A tyrosine sits in a loop near the C-terminus of a bacterial N-acetyltransferase, offering a binder both an aromatic face and a hydroxyl group. The site it belongs to also takes in a proline, several charged loop residues and a stretch of strand rich in valine.

The target sequence: MITNNKFFIHESSYLDENVEIGEGTKIWHFSHIQSGSIIGENCSIGQNVNISNNVKIGDHVKIQNNVSVYEGVELADYVFCGPSMVFTNIKVPRSEFPQKGSANYVKTIVKKSASIGANASILCGITIGEYAMIGSGTVVTKDVPDYALVIGNPGKVVGLVDKKGNKVQ

The starting minibinder, 81 residues long: GEEELNRAILQGLLEIIKNLGKKSKEENQARLRAMIDAVKDTEEGREMRLYVYAVFVMVLQEFGEDAATNAEAARMKAEAQ

A model of the two together, with the target as the first chain:
């Protein structure tokens, strides 16, 4: 276990050069934080998490096990990424026709306090609004408005949630 | 009172969500404008305005429109702050 004066990172995890990590953040087993990324204060980064190059992550973000946060994804403060949820950053990927470089990565923005359930898939090029709740297993294909509860494949807005995540009824 | 008003607004918002695509954009927008105009100037009312704005954005998305370029969305967003 390796702890410095600013943040905790397990010895099985690897930090590339030019990474900034805020005070109080904990990074658990078998994770990799790639160069140019900025992770805020008091985050919890689970096991087997990959944070790609040049990713910006705010404060108090929780990223559960087996999540890759690809370049092009931005996570605001208090975002929750459930275990094994999936981000993408290329809309029409073809192995035969690679799309190299940051200019080709399509942005995904997850706004403050949004929660993404376990095994949800987030298509790139969308914004997930503040306090939105994405149900487990959901495939999100469109921008998600603030406070929206989104479920299904393809994901559809089925209701509203309050700031605590409870359904508005 | 305000509690009854807010409950009626929430029920209306949930109905719009349930029926997305079944009513005209203009009909939904008029209802949402009426709802946000009726909301009281209280902390609970501020929360209601946020919900009304969120549903307005949902209606725009249903009709393939971008809230970032819609004038009424900008007005509602400002009213919800």
């Amino acid at each position: 276990m390796i702890t410095n004066n600013k943040f905790f990172i397990h010895e099985s995890s690897y930090l590339d050069e030019n990474v900034e990590i805020g005070e109080g953040t904990k990074i658990w087993h078998f994770s990799h934080i790639q160069s140019g990324s900025i992770i805020g204060e008091n985050c919890s980064i689970g096991q087997n998490v990959n944070i790609s190059n040049n990713v910006k992550i705010g404060d108090h973000v929780k990223i559960q096990n087996n999540v890759s946060v690809y370049e092009g994804v931005e996570l605001a403060d208090y975002v929750f990424c459930g275990p094994s949820m999936v981000f993408t950053n290329i809309k029409v990927p073809r192995s035969e026709f690679p799309q190299k470089g940051s200019a080709n990565y399509v942005k995904t923005i997850v706004k403050k306090s949004a929660s993404i359930g376990a095994n949800a898939s987030i298509l790139c090029g969308i914004t997930i609004g503040e306090y939105a709740m994405i149900g487990s297993g959901t495939v999100v294909t469109k921008d998600v408005p603030d406070y929206a509860l989104v479920i299904g494949n393809p994901g559809k807005v089925v209701g509203l949630v309050d700031k605590k995540g409870n359904k508005v009824q | 009172g305000e509690e009854e008003l807010n409950r009626a607004i929430l029920q209306g918002l949930l109905e719009i969500i349930k029926n997305l695509g079944k009513k005209s954009k203009e009909e939904n927008q008029a209802r949402l404008r009426a709802m946000i105009d009726a909301v009281k100037d209280t902390e609970e009312g501020r929360e209601m305005r946020l919900y009304v704005y969120a549903v307005f954005v949902m209606v725009l998305q249903e009709f393939g429109e971008d809230a970032a370029t819609n004038a009424e969305a900008a007005r509602m967003k400002a009213e919800a702050q």

Every structure here is computed, and each verdict comes from a predicted score for the interface, with no affinity ever measured.

On the binder's first helix, Leu10 and Leu14 meet target Val168 and Gln169 respectively, Leu13 touches target Leu160, and Ile17 lies along the strand. On its third helix, Leu50 and Tyr51 rest against target Tyr147, while Val55, Val57, Met58 and Gln61 extend the contact over the strand and target Pro145. This design is the initial parent sequence.

The first mutant changes leucine 13 to phenylalanine and alanine 54 to serine, and is far inferior by the score. In the parent, Leu13 leans on target Leu160, while Ala54 only grazes target Pro145, Asp146 and Leu160. A bulky ring or a new hydroxyl may fit poorly here, but the mutant cannot be placed reliably on the target, so its contacts are unknown.

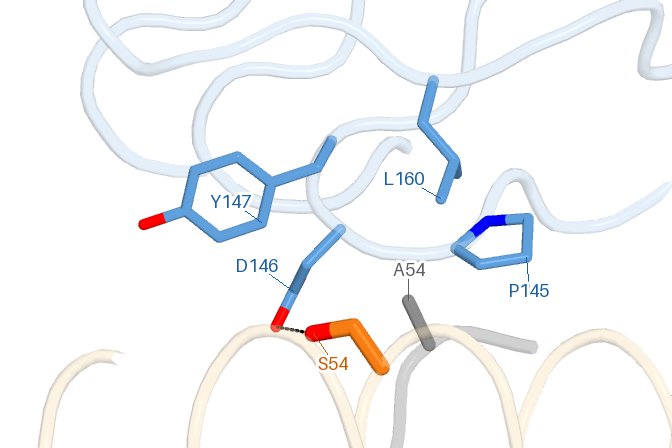
Alanine 54 to serine, with the old side chain in gray, the new in orange, and target Pro145, Asp146, Tyr147 and Leu160 in blue. Only one of the repeated predictions is pictured each time, with dashes for its possible hydrogen bonds; a bond that most other predictions lack is treated as absent in the text.

Changing isoleucine 17 to alanine and tyrosine 51 to leucine makes predicted binding much weaker. Ile17 covers the target strand from Val157 to Leu160, and Tyr51 spans target Tyr147, Leu160 and Val168. No dependable binding arrangement emerges, plausibly because the smaller side chains leave that surface uncovered.

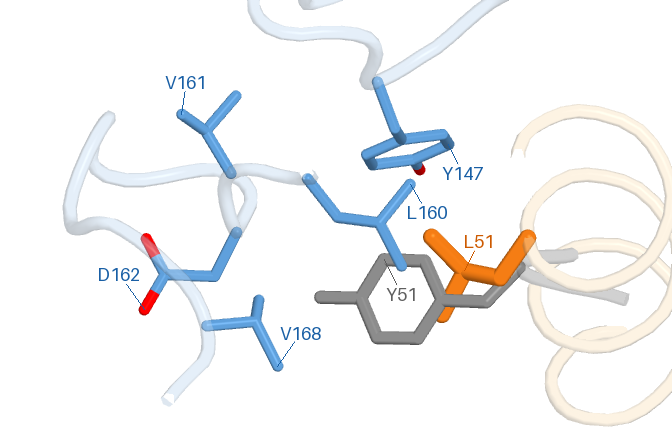
Tyrosine 51 to leucine, among target Tyr147, Leu160 and Val168.

Leucine 13 to phenylalanine, alanine 54 to leucine and valine 55 to glutamate together score far below the parent sequence. All three original residues border target Leu160. Extra bulk and a negative charge could be hard to accommodate around that nonpolar side chain, though the modelled complex is too uncertain to show it.

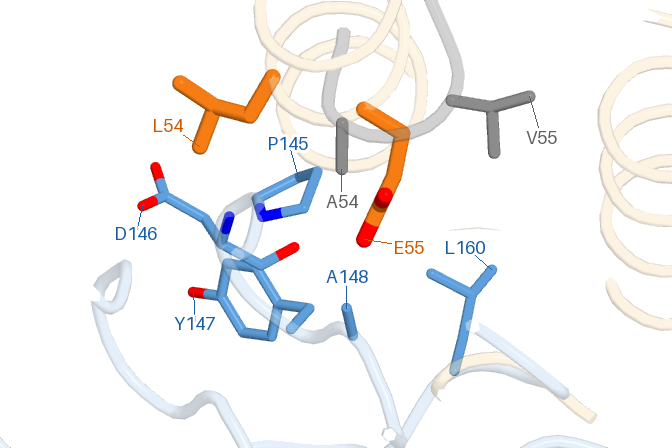
Alanine 54 to leucine and valine 55 to glutamate, overlaid on the parent's pose near target Pro145, Tyr147 and Leu160.

With leucine 14 to alanine and glutamine 61 to methionine, predicted binding is much weaker. Leu14 touches target Gln169, and Gln61 rests on target Pro145 while hydrogen bonding to the backbone of Asp143. Alanine has less reach and methionine cannot donate that bond. Either loss could matter, and the mutant's position is unresolved.

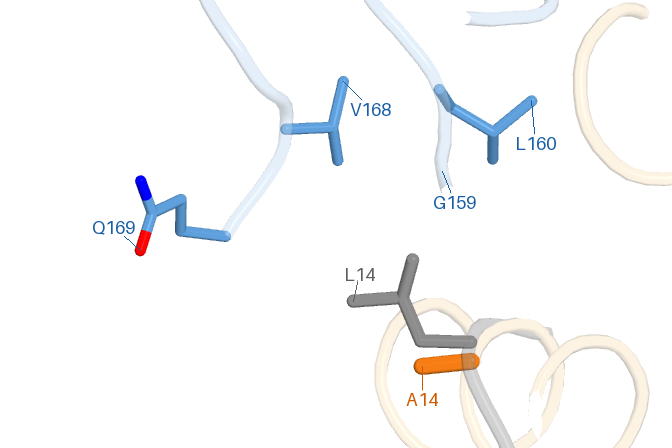
Leucine 14 to alanine, overlaid on the parent's pose beside target Val168 and Gln169.

A mutant combining leucine 14 to isoleucine, isoleucine 17 to glycine and alanine 54 to leucine is greatly inferior by the score. It has no trustworthy placement. Glycine removes the side chain lying along the target strand and tends to loosen helices, while the other replacements may disturb the fit at target Gln169 and Pro145.

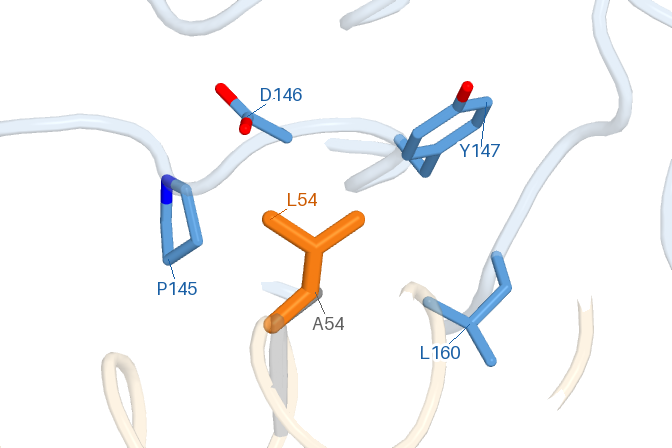
Alanine 54 to leucine, superimposed on the parent's pose by target Pro145, Asp146 and Leu160.

Isoleucine 17 to valine with methionine 58 to histidine weakens predicted binding. The parent's flexible Met58 nestles against target Pro145, Ala148 and Val157. A polar ring may suit that patch less well, and valine offers the strand less surface than isoleucine, but the new contacts cannot be established.

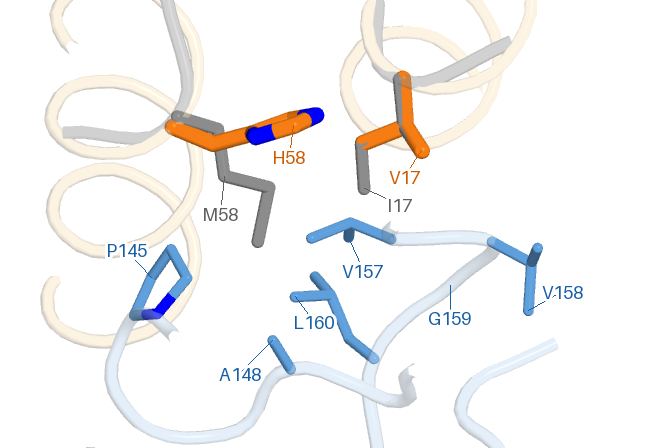
Methionine 58 to histidine and isoleucine 17 to valine, with target Pro145, Ala148 and Val157 through Leu160.

The pairing of isoleucine 17 to glutamate and valine 55 to tyrosine is inferior by the score. Both original side chains touch target Leu160. With no clear docking to inspect, one can only suspect the cost of burying a charge or of fitting a large ring into a valine's space.

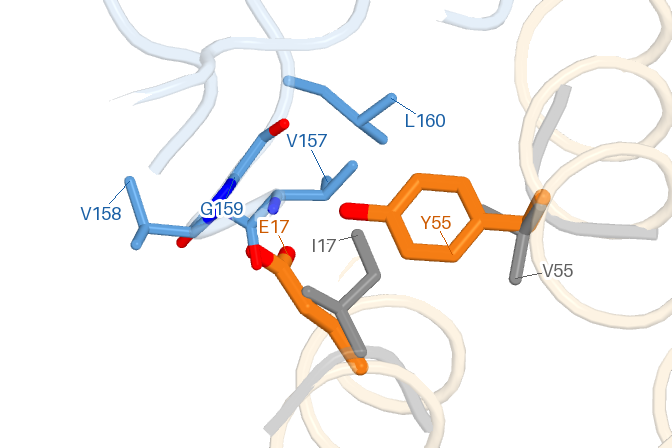
Isoleucine 17 to glutamate and valine 55 to tyrosine, set on the parent's pose along target Val157 through Leu160.

Changing leucine 14 to aspartate and methionine 58 to glutamine gives weaker predicted binding. Polar groups replace the greasy side chains that meet target Gln169 and the patch around Val157. They may be less willing to shed water, although where this mutant sits remains uncertain.

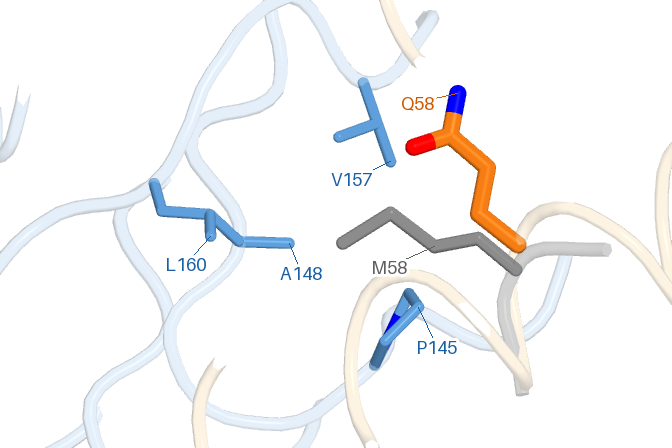
Methionine 58 to glutamine, facing target Pro145, Ala148 and Val157.

Leucine 50 to phenylalanine plus glutamine 61 to glycine proves far inferior by the score. The first replacement enlarges the residue against target Tyr147, and the second removes the side chain that reaches Asp143 and Pro145 on the target. Glycine may also destabilize the third helix, but there is no reliable complex to separate these effects.

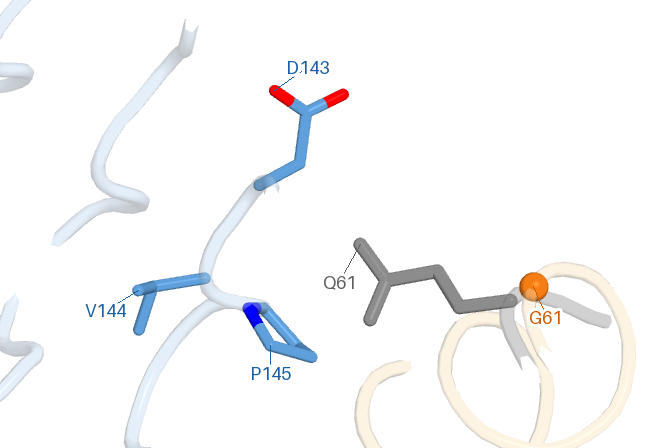
Glutamine 61 to glycine, next to target Asp143, Val144 and Pro145.

Glutamate 27 to glutamine with methionine 58 to tyrosine strengthens predicted binding. Position 27, on the second helix, makes no lasting target contact in either form. Tyr58 keeps methionine's contact with target Val157 but gives up Pro145 and Ala148, while binder Glu62 gains a salt bridge to target Lys142. That bridge may help, though neither replacement can be credited alone. This mutant becomes the parent sequence.

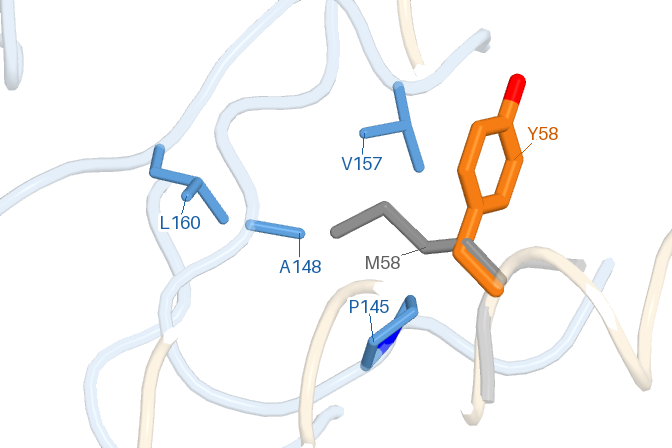
Methionine 58 to tyrosine, facing target Pro145, Ala148 and Val157.

Isoleucine 17 to glutamine, leucine 50 to lysine and tyrosine 58 to methionine together are superior by the score. The binder shifts on the target. Gln17 trades isoleucine's broad packing for a hydrogen bond to the backbone of target Val158. Lys50 still lies against target Tyr147, and adds contact with Asp146 and a salt bridge to Glu130. The restored Met58 reaches target Gly159 and Leu160 as well as Val157.

Elsewhere, binder Glu47 now touches and hydrogen bonds to target Tyr147, and Leu14 picks up target Val168. Binder Leu13 leaves target Leu160, the Glu62 salt bridge disappears, and binder Arg46 is no longer near the like charge of target Lys163. Lysine seems well suited to an aromatic ring flanked by acids, but the gain belongs to the whole set, and all three replacements carry forward.

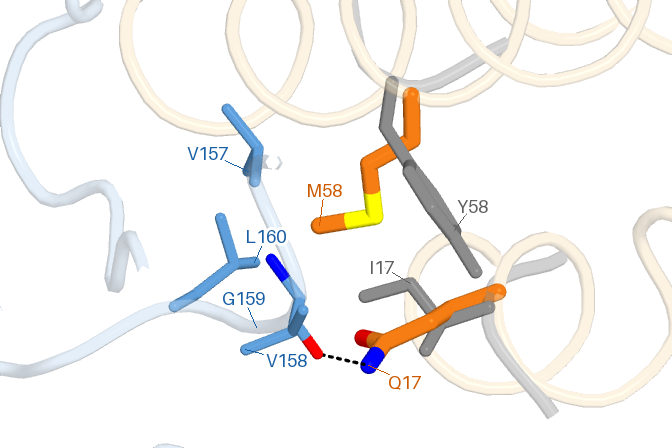
Isoleucine 17 to glutamine and tyrosine 58 to methionine along target Val157 through Leu160, with the old binder laid onto the new pose.

Predicted binding is much weaker after changing glutamate 47 to methionine and tyrosine 51 to threonine. In the parent, Glu47 hydrogen bonds to target Tyr147, and Tyr51 contacts target Tyr147, Leu160 and Val168 while bonding to the backbone of Val161. The mutant finds no convincing orientation. Methionine is a poor hydrogen bond partner, and threonine is probably too short to stand in for the ring.

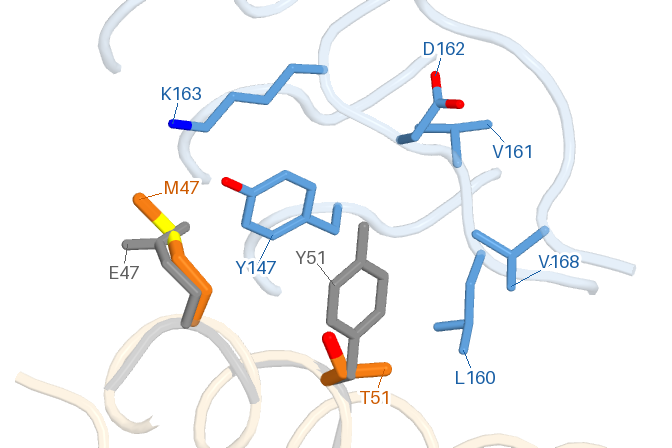
Tyrosine 51 to threonine and glutamate 47 to methionine, overlaid on the parent's pose near target Tyr147, Leu160, Val161 and Val168.

The mutant carrying lysine 23 to phenylalanine and glutamate 47 to glutamine is superior by the score. Loop position 23 has no persistent target contact before or after. Gln47 preserves both the packing and the hydrogen bond with target Tyr147, so that interaction appears not to need a charge. Binder Met58 adds a contact with target Val158, but otherwise the interface offers little explanation. Both replacements join the parent sequence.

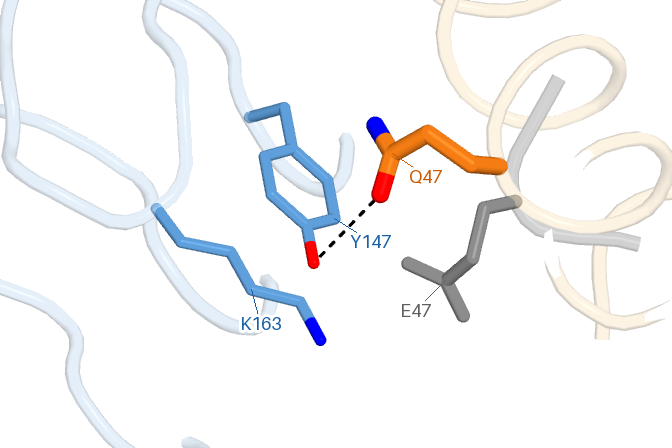
Glutamate 47 to glutamine, with target Tyr147 and Lys163.

Lysine 50 to asparagine with glutamine 81 to phenylalanine lowers predicted binding strength. The parent's Lys50 now forms salt bridges with target Glu130 and Asp146. Asn50 still touches target Asp146 and Tyr147 but loses the bridges, a likely cost despite a new one between binder Asp66 and target Lys142. The binder's terminal residue merely brushes the target, at Lys111 before and Asp146 after.

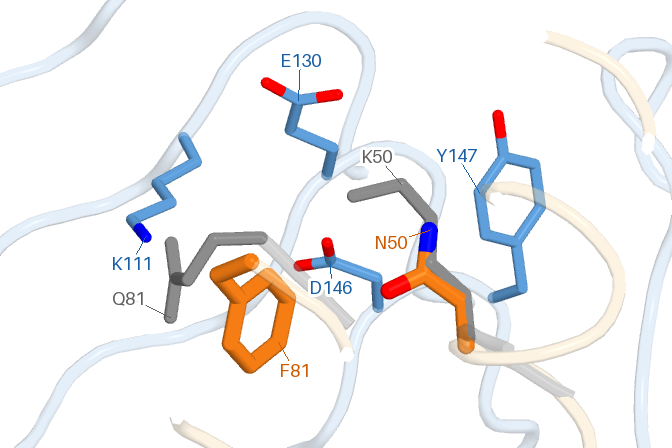
Lysine 50 to asparagine and glutamine 81 to phenylalanine, with target Lys111, Glu130, Asp146 and Tyr147.

Changing glutamine 47 to glutamate and lysine 50 to arginine yields a design that is inferior by the score. Glu47 retains the hydrogen bond and packing with target Tyr147, and Arg50 reproduces lysine's packing and its salt bridges to target Glu130 and Asp146. The contacts do not account for the decline.

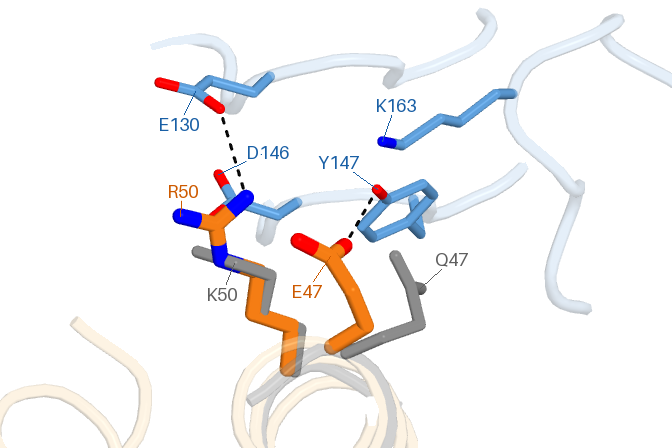
Lysine 50 to arginine and glutamine 47 to glutamate, with target Glu130, Asp146, Tyr147 and Lys163.

The best design is therefore the parent sequence that acquires Phe23 and Gln47, on top of Gln17, Gln27 and Lys50. It is far superior to the starting design by the score, and its interface is predicted with confidence.

Its sequence: GEEELNRAILQGLLEIQKNLGKFSKEQNQARLRAMIDAVKDTEEGRQMRKYVYAVFVMVLQEFGEDAATNAEAARMKAEAQ

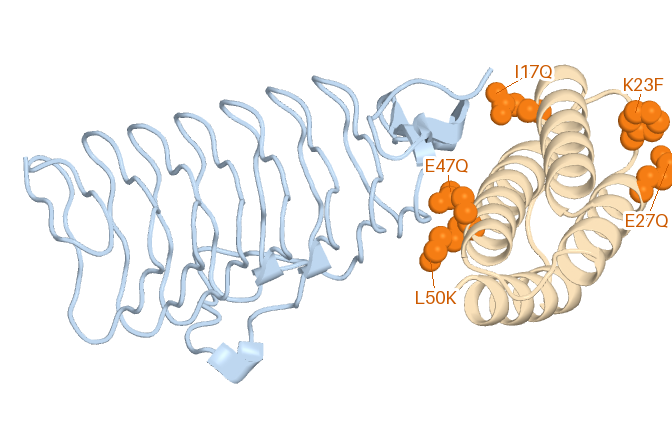
The whole final complex, with the target in pale blue, the binder in pale orange and side chains that differ from the start as orange spheres.

The predictions favor a binder whose third helix carries the interface, with nonpolar packing in the middle. Tyr51 lays its ring against target Tyr147, Leu160 and Val168 and hydrogen bonds to the Val161 backbone. Binder Val55 and Met58 cover the strand, while Tyr53, a small Ala54 and Val57 gather around target Pro145. From the first helix, Leu10 and Leu14 cover target Val168.

Around that center, they favor polar side chains with specific partners: glutamine at 47 for target Tyr147, and lysine at 50 for target Glu130 and Asp146. In the final model, binder Gln61 also hydrogen bonds to the backbone of target Val157, and Lys77 pairs with target Asp143.

The replacements to avoid appear to be smaller residues at 51, larger ones at 54, charge or bulk at 55, histidine or glutamine at 58, and glycine in the contacting helices. Each occurs only alongside other replacements, so these cautions are inferences from combinations.